The target was the probable small nuclear ribonucleoprotein E of Caenorhabditis.

Target sequence: MSQRKIQKVMVQPVNLIFRYLQNRTRVQIWLYEDVTHRLEGYIIGFDEFMNVVFDEAEEVNMKTKGRNKIGRILLKGDNITLIHAAAQEA

Starting nanobody, numbered sequentially along the chain: QLQLQESGPGLVKPSETLSLTCTVSGGSVLSSGYSWGWIRQPPGKGLEWIGHISYSGSTFYNPSLENRVTISVDTSKNQFSLKLSSVTAADTAVYYCARFESIGGLYGPIDYRGQGTLVTVSS

The two are predicted to dock like this:
């Protein structure tokens, strides 16, 4: 049986997202269907569906650690698995 | 200069409703592209987001508080308010009212905040 019932979004507590936004904490975002890349950047907006406006965003290749700048994007909440402070990712 | 000022009782009994008002001066609660809301800081802890109401009347509340929170606007007085029902000692905090920017139609950062008011929940 394939992983068809993968949890699409692991919703972070809204207080944590709020604090990241207010403190301008650089965060790393894990993507639902792409385990080889993550995004890093700043949350400058969010809504009740965990859609986020992500600024100074970089795509990070988790194998090579290469980084690709992508700027300001809207990231749909359905594509977000996890958000954490970038300093936590060792 | 936009100014926000909290008012309301500093002491609330357990099981009762905490009620605060924010008076806005130097701007309008109906200003397009803004939301008006409340945050709090319990003693020794970080900021907690409570919720906000947009200039168009849409509300967004912290899910952990959703069933106890009401935020409303009184346009005739240029005020907005917080009611938090069924309070316990855990609701003791400094409460701040704030204006939130809209970023791409989403809820952005606070650009103006009140000075804060301590509300203690105690017998």
């Amino acid at each position: 049986m394939s992983q068809r019932k993968i949890q699409k979004v692991m919703v972070q507590p809204v207080n944590l997202i709020f604090r990241y936004l207010q403190n301008r904490t650089r965060v790393q975002i894990w993507l639902y269907e792409d385990v080889t890349h993550r995004l890093e950047g700043y949350i400058i907006g969010f809504d009740e569906f965990m859609n986020v406006v992500f600024d100074e965003a970089e795509e990070v290749n988790m194998k090579t650690k290469g980084r690709n700048k992508i700027g300001r994007i809207l990231l749909k909440g359905d594509n977000i698995t996890l958000i954490h402070a970038a300093a936590q990712e060792a | 200069q936009l100014q926000l000022q909290e008012s309301g009782p500093g002491l609330v009994k357990p099981s009762e409703t905490l009620s605060l008002t924010c008076t806005v001066s130097g701007g309008s609660v109906l200003s397009s592209g803004y939301s008006w809301g409340w945050i709090r800081q319990p003693p020794g802890k970080g900021l907690e987001w409570i919720g906000h109401i947009s200039y168009s009347g849409s509300t967004f509340y912290n899910p952990s508080l959703e069933n106890r929170v009401t935020i409303s606007v009184d346009t005739s007085k240029n005020q907005f308010s917080l009611k938090l029902s069924s309070v316990t000692a855990a609701d003791t905090a400094v409460y701040y009212c704030a204006r939130f920017e809209s970023i791409g139609g989403l809820y952005g950062p606070i650009d103006y905040r009140g000075q804060g008011t301590l509300v203690t929940v105690s017998s």

All structures here were computed, so every effect on binding is a prediction rather than a measurement.

Trial 1 put arginine in place of Tyr107 and alanine in place of Gly108, both in the binder's CDR3 loop. Predicted affinity was far lower than for the starting design, which remained the reference, the running best on which each trial was built. Tyr107 had made a backbone-to-backbone hydrogen bond with target Phe46, lain against Asp47 and hydrogen-bonded to target Glu48, while Gly108 had grazed target Leu21, Ile44 and Gly45. The variant could not be placed reliably, and neither substitution could be blamed alone.

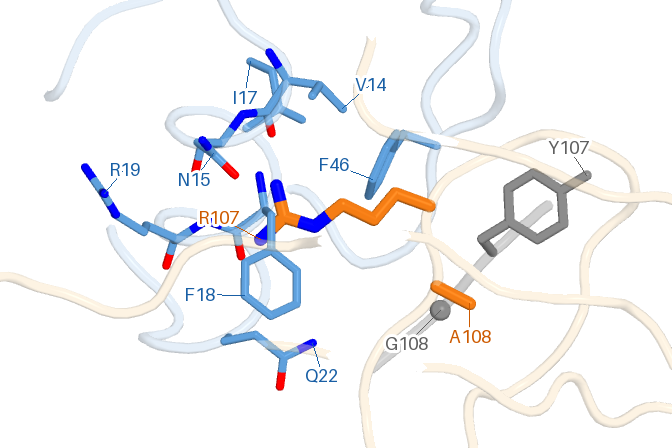
Arginine and alanine in place of Tyr107 and Gly108, overlaid on the earlier pose, with old side chains gray, new ones orange and target residues, including Phe18 and Phe46, blue. Dashes in these pictures mark polar contacts in a single prediction; the text counts only contacts that most of the models share.

In trial 2, serine in place of Phe60 in CDR2 and phenylalanine in place of Leu106 in CDR3 gave higher predicted affinity. Phe60 had rested on target Phe46, Asp47 and Glu48, whereas serine only brushed the last of these. Phe106 kept leucine's contacts with target Gly45, Phe46, Asp47 and Leu74, and exchanged Asn51 and Val52 for Val53. The ring may have filled this largely nonpolar patch better, though its effect was not isolated. Both substitutions entered the reference.

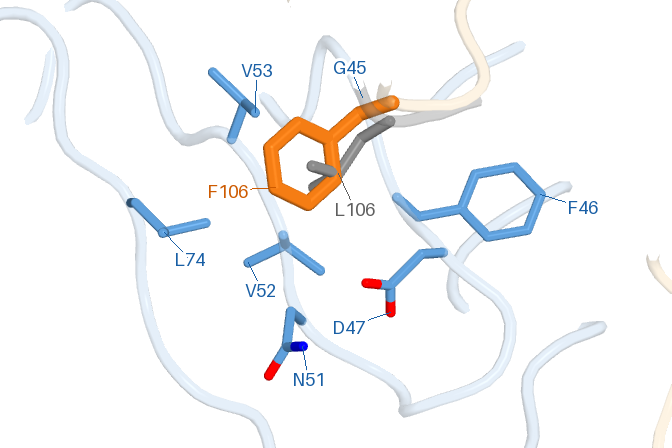
Phenylalanine in place of Leu106, with target Gly45, Phe46, Val53 and Leu74.

Trial 3 tried serine in place of Phe106, and predicted affinity was much lower. No dependable pose emerged, probably because a small polar side chain could not replace the ring's packing against target Val53 and Leu74.

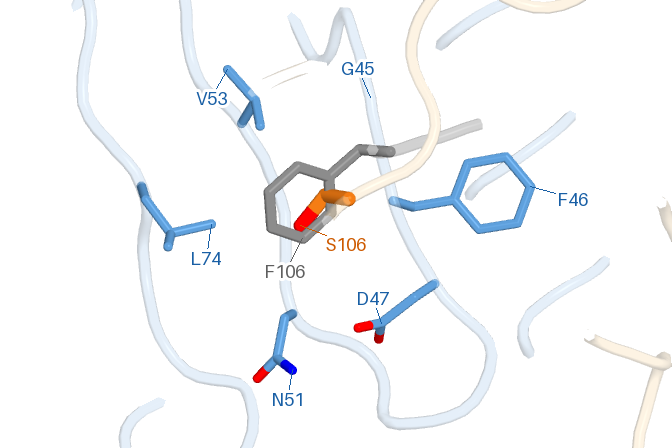
Serine in place of Phe106, with target Phe46, Val53 and Leu74.

With glutamate in place of Ser60, trial 4 had lower predicted affinity. The longer side chain pressed against target Glu48, which serine had scarcely reached, and brought two negative charges together. Repulsion may have contributed.

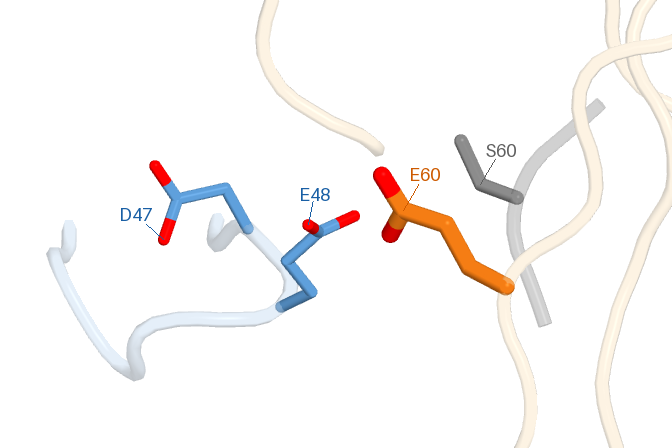
Glutamate in place of Ser60, beside target Asp47 and Glu48.

Glutamine in place of Ile110, in CDR3, lowered predicted affinity in trial 5. Isoleucine had contacted target Phe18 and Gln22, with a hydrogen bond from its backbone to the latter. Glutamine retained only the packing against Gln22, suggesting that a polar amide suited the edge of the Phe18 ring less well.

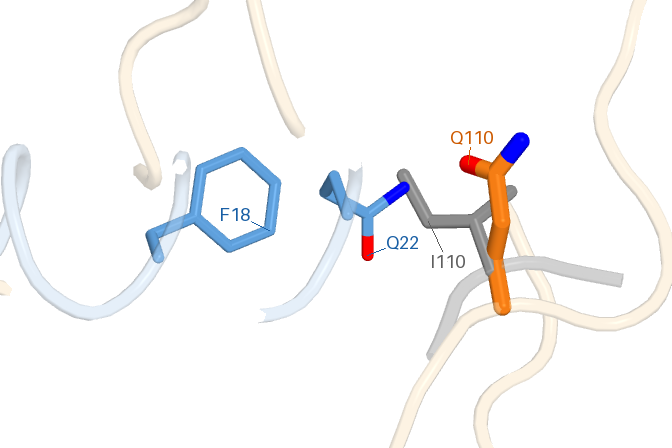
Glutamine in place of Ile110, with target Phe18 and Gln22.

Trial 6 combined arginine in place of Tyr61, in CDR2, with serine in place of Phe106. Predicted affinity was far lower, and the binder had no reliable placement. Tyr61 had only skimmed target Glu48. Since Ser106 alone had already caused a large loss, the trial said little about the arginine.

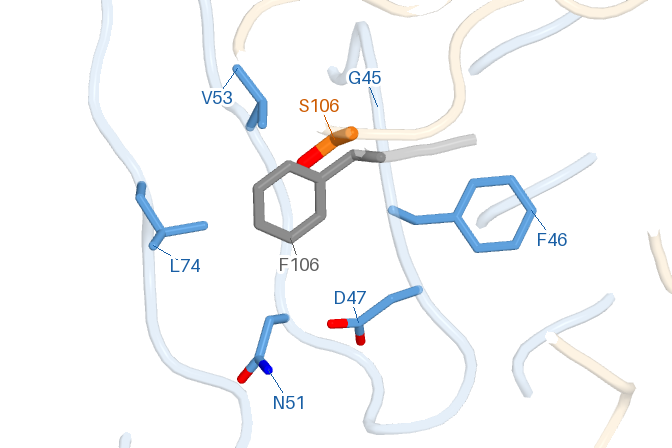
Serine in place of Phe106, among target Gly45, Asp47, Val53 and Leu74.

Lysine in place of Ser60 left predicted affinity lower in trial 7, even though it formed a salt bridge with target Glu48. With both charges disfavored, repulsion could not be the whole explanation at this position, and a long charged side chain may simply have been costly to accommodate. Both variants also lost the packing of binder Asn62 against target Val14.

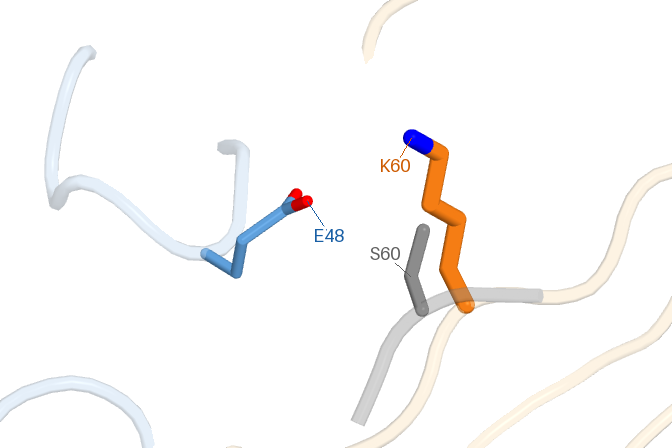
Lysine in place of Ser60, beside target Glu48.

In trial 8, proline in place of Phe106 made predicted affinity much lower. The model found no trustworthy pose. Proline lacks the reach that phenylalanine had toward target Val53 and Leu74, and its constrained backbone may also have distorted the loop.

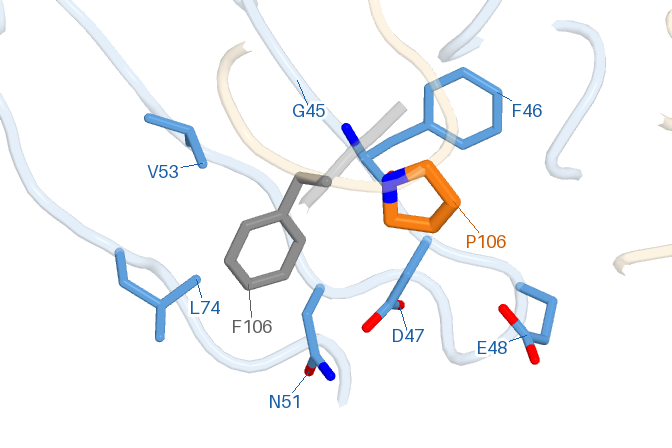
Proline in place of Phe106, overlaid on the earlier pose near target Phe46, Val53 and Leu74.

Trial 9 placed lysine in CDR3 in place of Glu101, with predicted affinity essentially unchanged. Neither residue contacted the target consistently, which probably explained why the charge reversal was tolerated. Binder Asn62 again lost its packing against target Val14, so that loss alone seemed a poor explanation for earlier declines. The lysine was not kept.

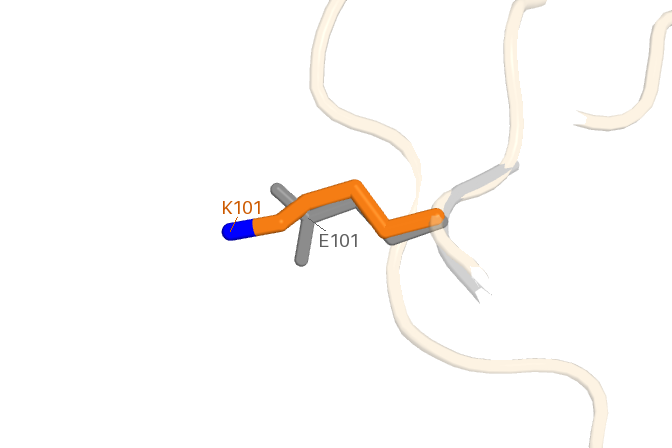
Lysine in place of Glu101, with no target residue near enough to draw.

When trial 10 put arginine in place of Phe106, predicted affinity was far lower. The pose was too uncertain to assign contacts. Arginine has ample length, so its charge was the likelier problem on the nonpolar surface of target Val53 and Leu74.

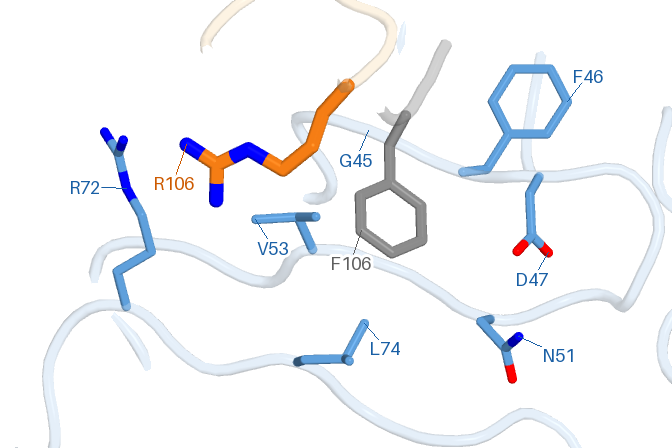
Arginine in place of Phe106, overlaid on the earlier pose near target Asp47, Val53, Arg72 and Leu74.

Trial 11 paired phenylalanine in place of Tyr107 with tryptophan in place of Pro109, and predicted affinity stayed about level. Phe107 preserved the backbone bond to target Phe46 but lost tyrosine's hydrogen bond and packing with target Glu48. Where proline had rested on target Leu21, tryptophan also bonded to that residue's backbone and reached Gln22, Arg24 and Ile44. The effects may have cancelled, or both may have been small. Neither substitution was carried forward.

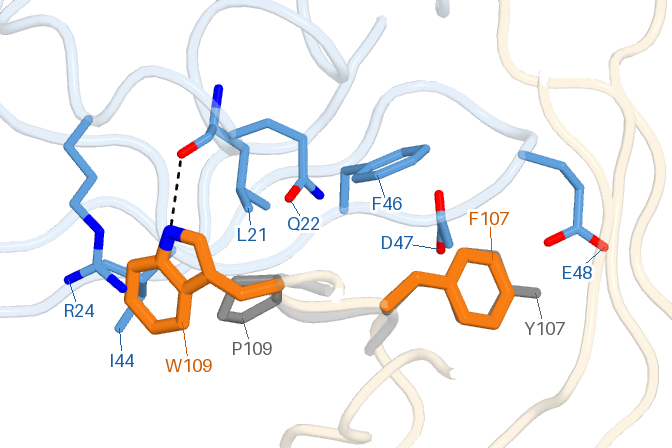
Phenylalanine and tryptophan in place of Tyr107 and Pro109, with target Leu21, Gln22, Phe46 and Glu48.

Valine in place of Pro109 made no appreciable difference to predicted affinity in trial 12. Proline's packing against target Leu21 gave way to glancing contact with Leu21 and Gln22, while binder Phe100 gained contact with target Phe18 and the backbone of binder Gly108 bonded to target Gln22. The position appeared tolerant, and the reference kept proline.

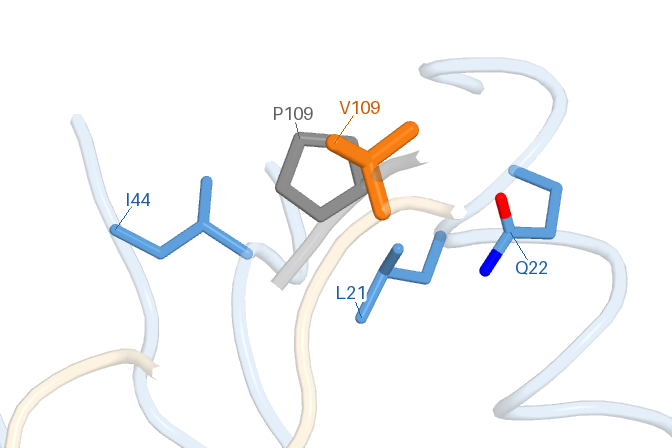
Valine in place of Pro109, with target Leu21, Gln22 and Ile44.

For trial 13, isoleucine in place of Phe106 gave lower predicted affinity. It still met target Gly45, Phe46, Asp47 and Val53 but no longer reached Leu74, and binder Ile103 lost its packing with target Ile44. Nonpolar character apparently preserved the pose, while the shorter, branched shape covered less of the patch.

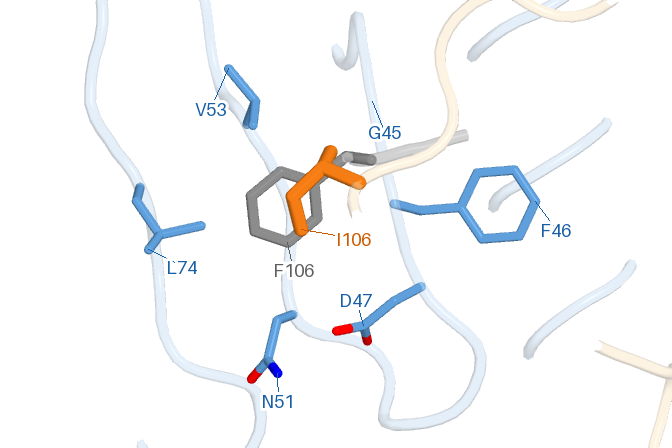
Isoleucine in place of Phe106, with target Phe46, Val53 and Leu74.

Trial 14 introduced tyrosine in place of Gly108, and predicted affinity came out much lower. Glycine had sat lightly against target Leu21, Gln22 and Ile44, and the variant had no well-defined pose. There may have been no room for a side chain, or the loop may have needed glycine's backbone freedom. Either would also fit the alanine in trial 1.

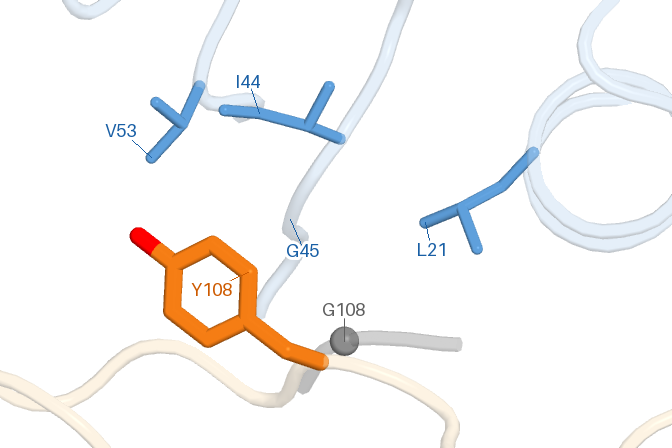
Tyrosine in place of Gly108, with target Leu21, Ile44, Gly45 and Val53.

In trial 15, tryptophan in place of Phe100 and phenylalanine in place of Tyr107, both in CDR3, produced lower predicted affinity. Tryptophan settled against target Phe18, which Phe100 had hardly touched, while Phe107 again gave up the contacts with target Glu48. The added packing did not yield a net gain, and the cost could not be assigned to either substitution.

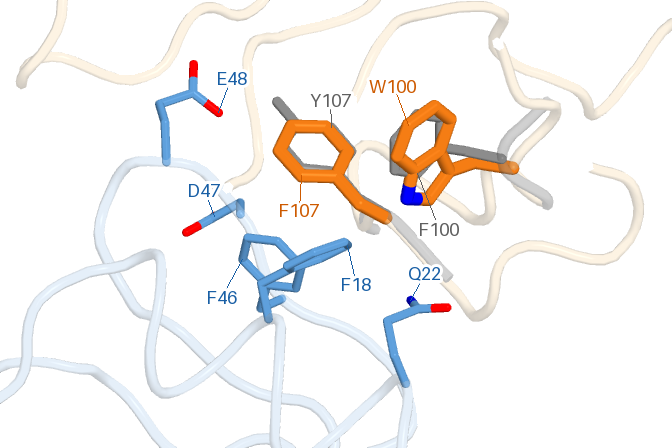
Tryptophan and phenylalanine in place of Phe100 and Tyr107, with target Phe18, Phe46 and Glu48.

Methionine in place of Phe106 and leucine in place of Pro109 left predicted affinity about the same in trial 16. Methionine retained all the ring's partners, including target Leu74, and added Asn51 and Val52, while leucine lay against target Leu21 and Gln22. A long, flexible nonpolar chain thus seemed able to stand in for the ring, at least in this pairing. The reference did not change.

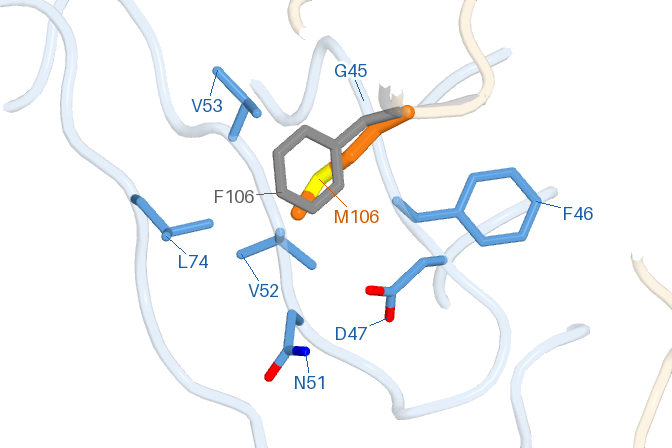
Methionine in place of Phe106, with target Asn51, Val52, Val53 and Leu74.

Trial 17 put leucine in place of Ser35, in CDR1, and predicted affinity was higher. Neither residue had a lasting contact with the target, and binder Ile103 lost its packing against target Ile44, so the contacts did not explain the gain. An indirect effect on the binder's loops was possible. Leu35 joined the reference.

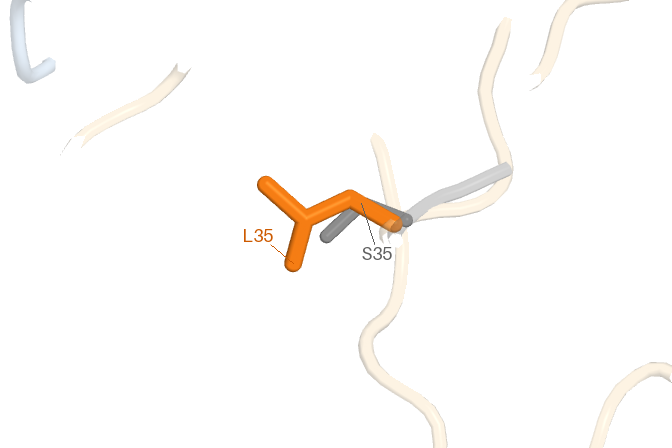
Leucine in place of Ser35, with no target residue close enough to show.

With leucine in place of Tyr107, predicted affinity in trial 18 was higher than for the updated reference. Leucine kept the backbone bond and packing with target Phe46, gave up target Asp47 and Glu48, and reached Phe18. Binder Phe100 gained contact with target Phe18 as binder Ile110 lost it, binder Ile103 regained target Ile44, and binder Ser60 hydrogen-bonded to target Glu48. A compact nonpolar side chain may have fitted the two target rings better than tyrosine did. The substitution was kept.

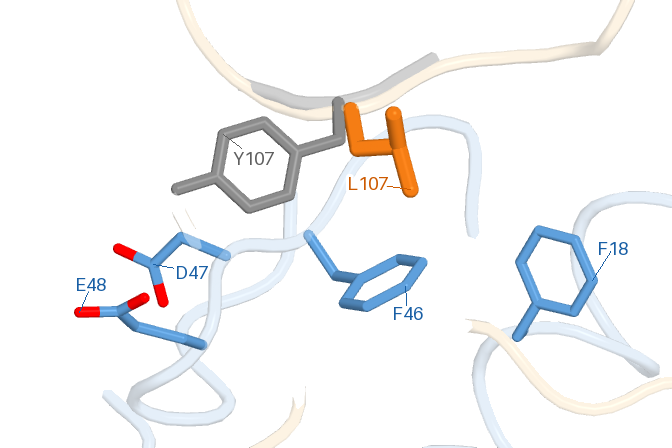
Leucine in place of Tyr107, with target Phe18, Phe46, Asp47 and Glu48.

That design was the best overall, with far higher predicted affinity than the start and a confidently modeled interface. It carried leucine in place of Ser35, serine in place of Phe60, phenylalanine in place of Leu106 and leucine in place of Tyr107.

Final sequence: QLQLQESGPGLVKPSETLSLTCTVSGGSVLSSGYLWGWIRQPPGKGLEWIGHISYSGSTSYNPSLENRVTISVDTSKNQFSLKLSSVTAADTAVYYCARFESIGGFLGPIDYRGQGTLVTVSS

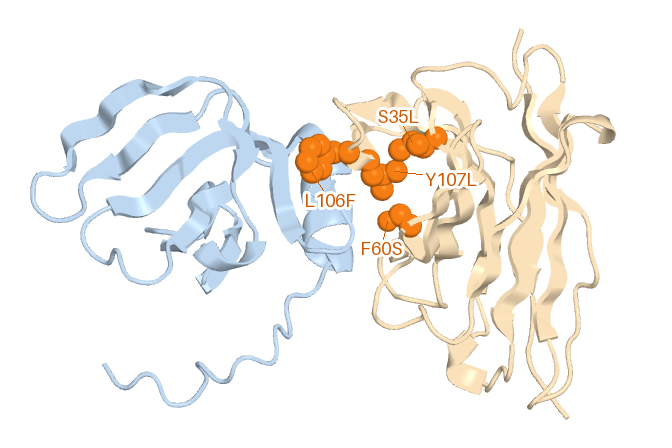
The final complex, with the target pale blue, the binder pale orange and side chains that differ from the start as orange spheres.

The predictions favored a mostly nonpolar CDR3 spanning the target's strands and helix. Binder position 106 needed a large nonpolar side chain reaching target Val53 and Leu74, with phenylalanine best supported and methionine a plausible alternative. Position 107 did best as leucine, touching target Phe18 and Phe46 while keeping the backbone bond to Phe46. Glycine was favored at 108, isoleucine over glutamine at 110, a small serine at 60 and, for unclear reasons, leucine at 35, whereas 101 and 109 tolerated change. The binder's framework residues Ile39, Leu47, Trp49 and Asn62 held the target helix at Val14, Asn15, Phe18 and Arg19, but were never varied. The models argued against small polar, charged or proline residues at 106, bulk at 108 and long charged side chains at 60, even one that made a salt bridge.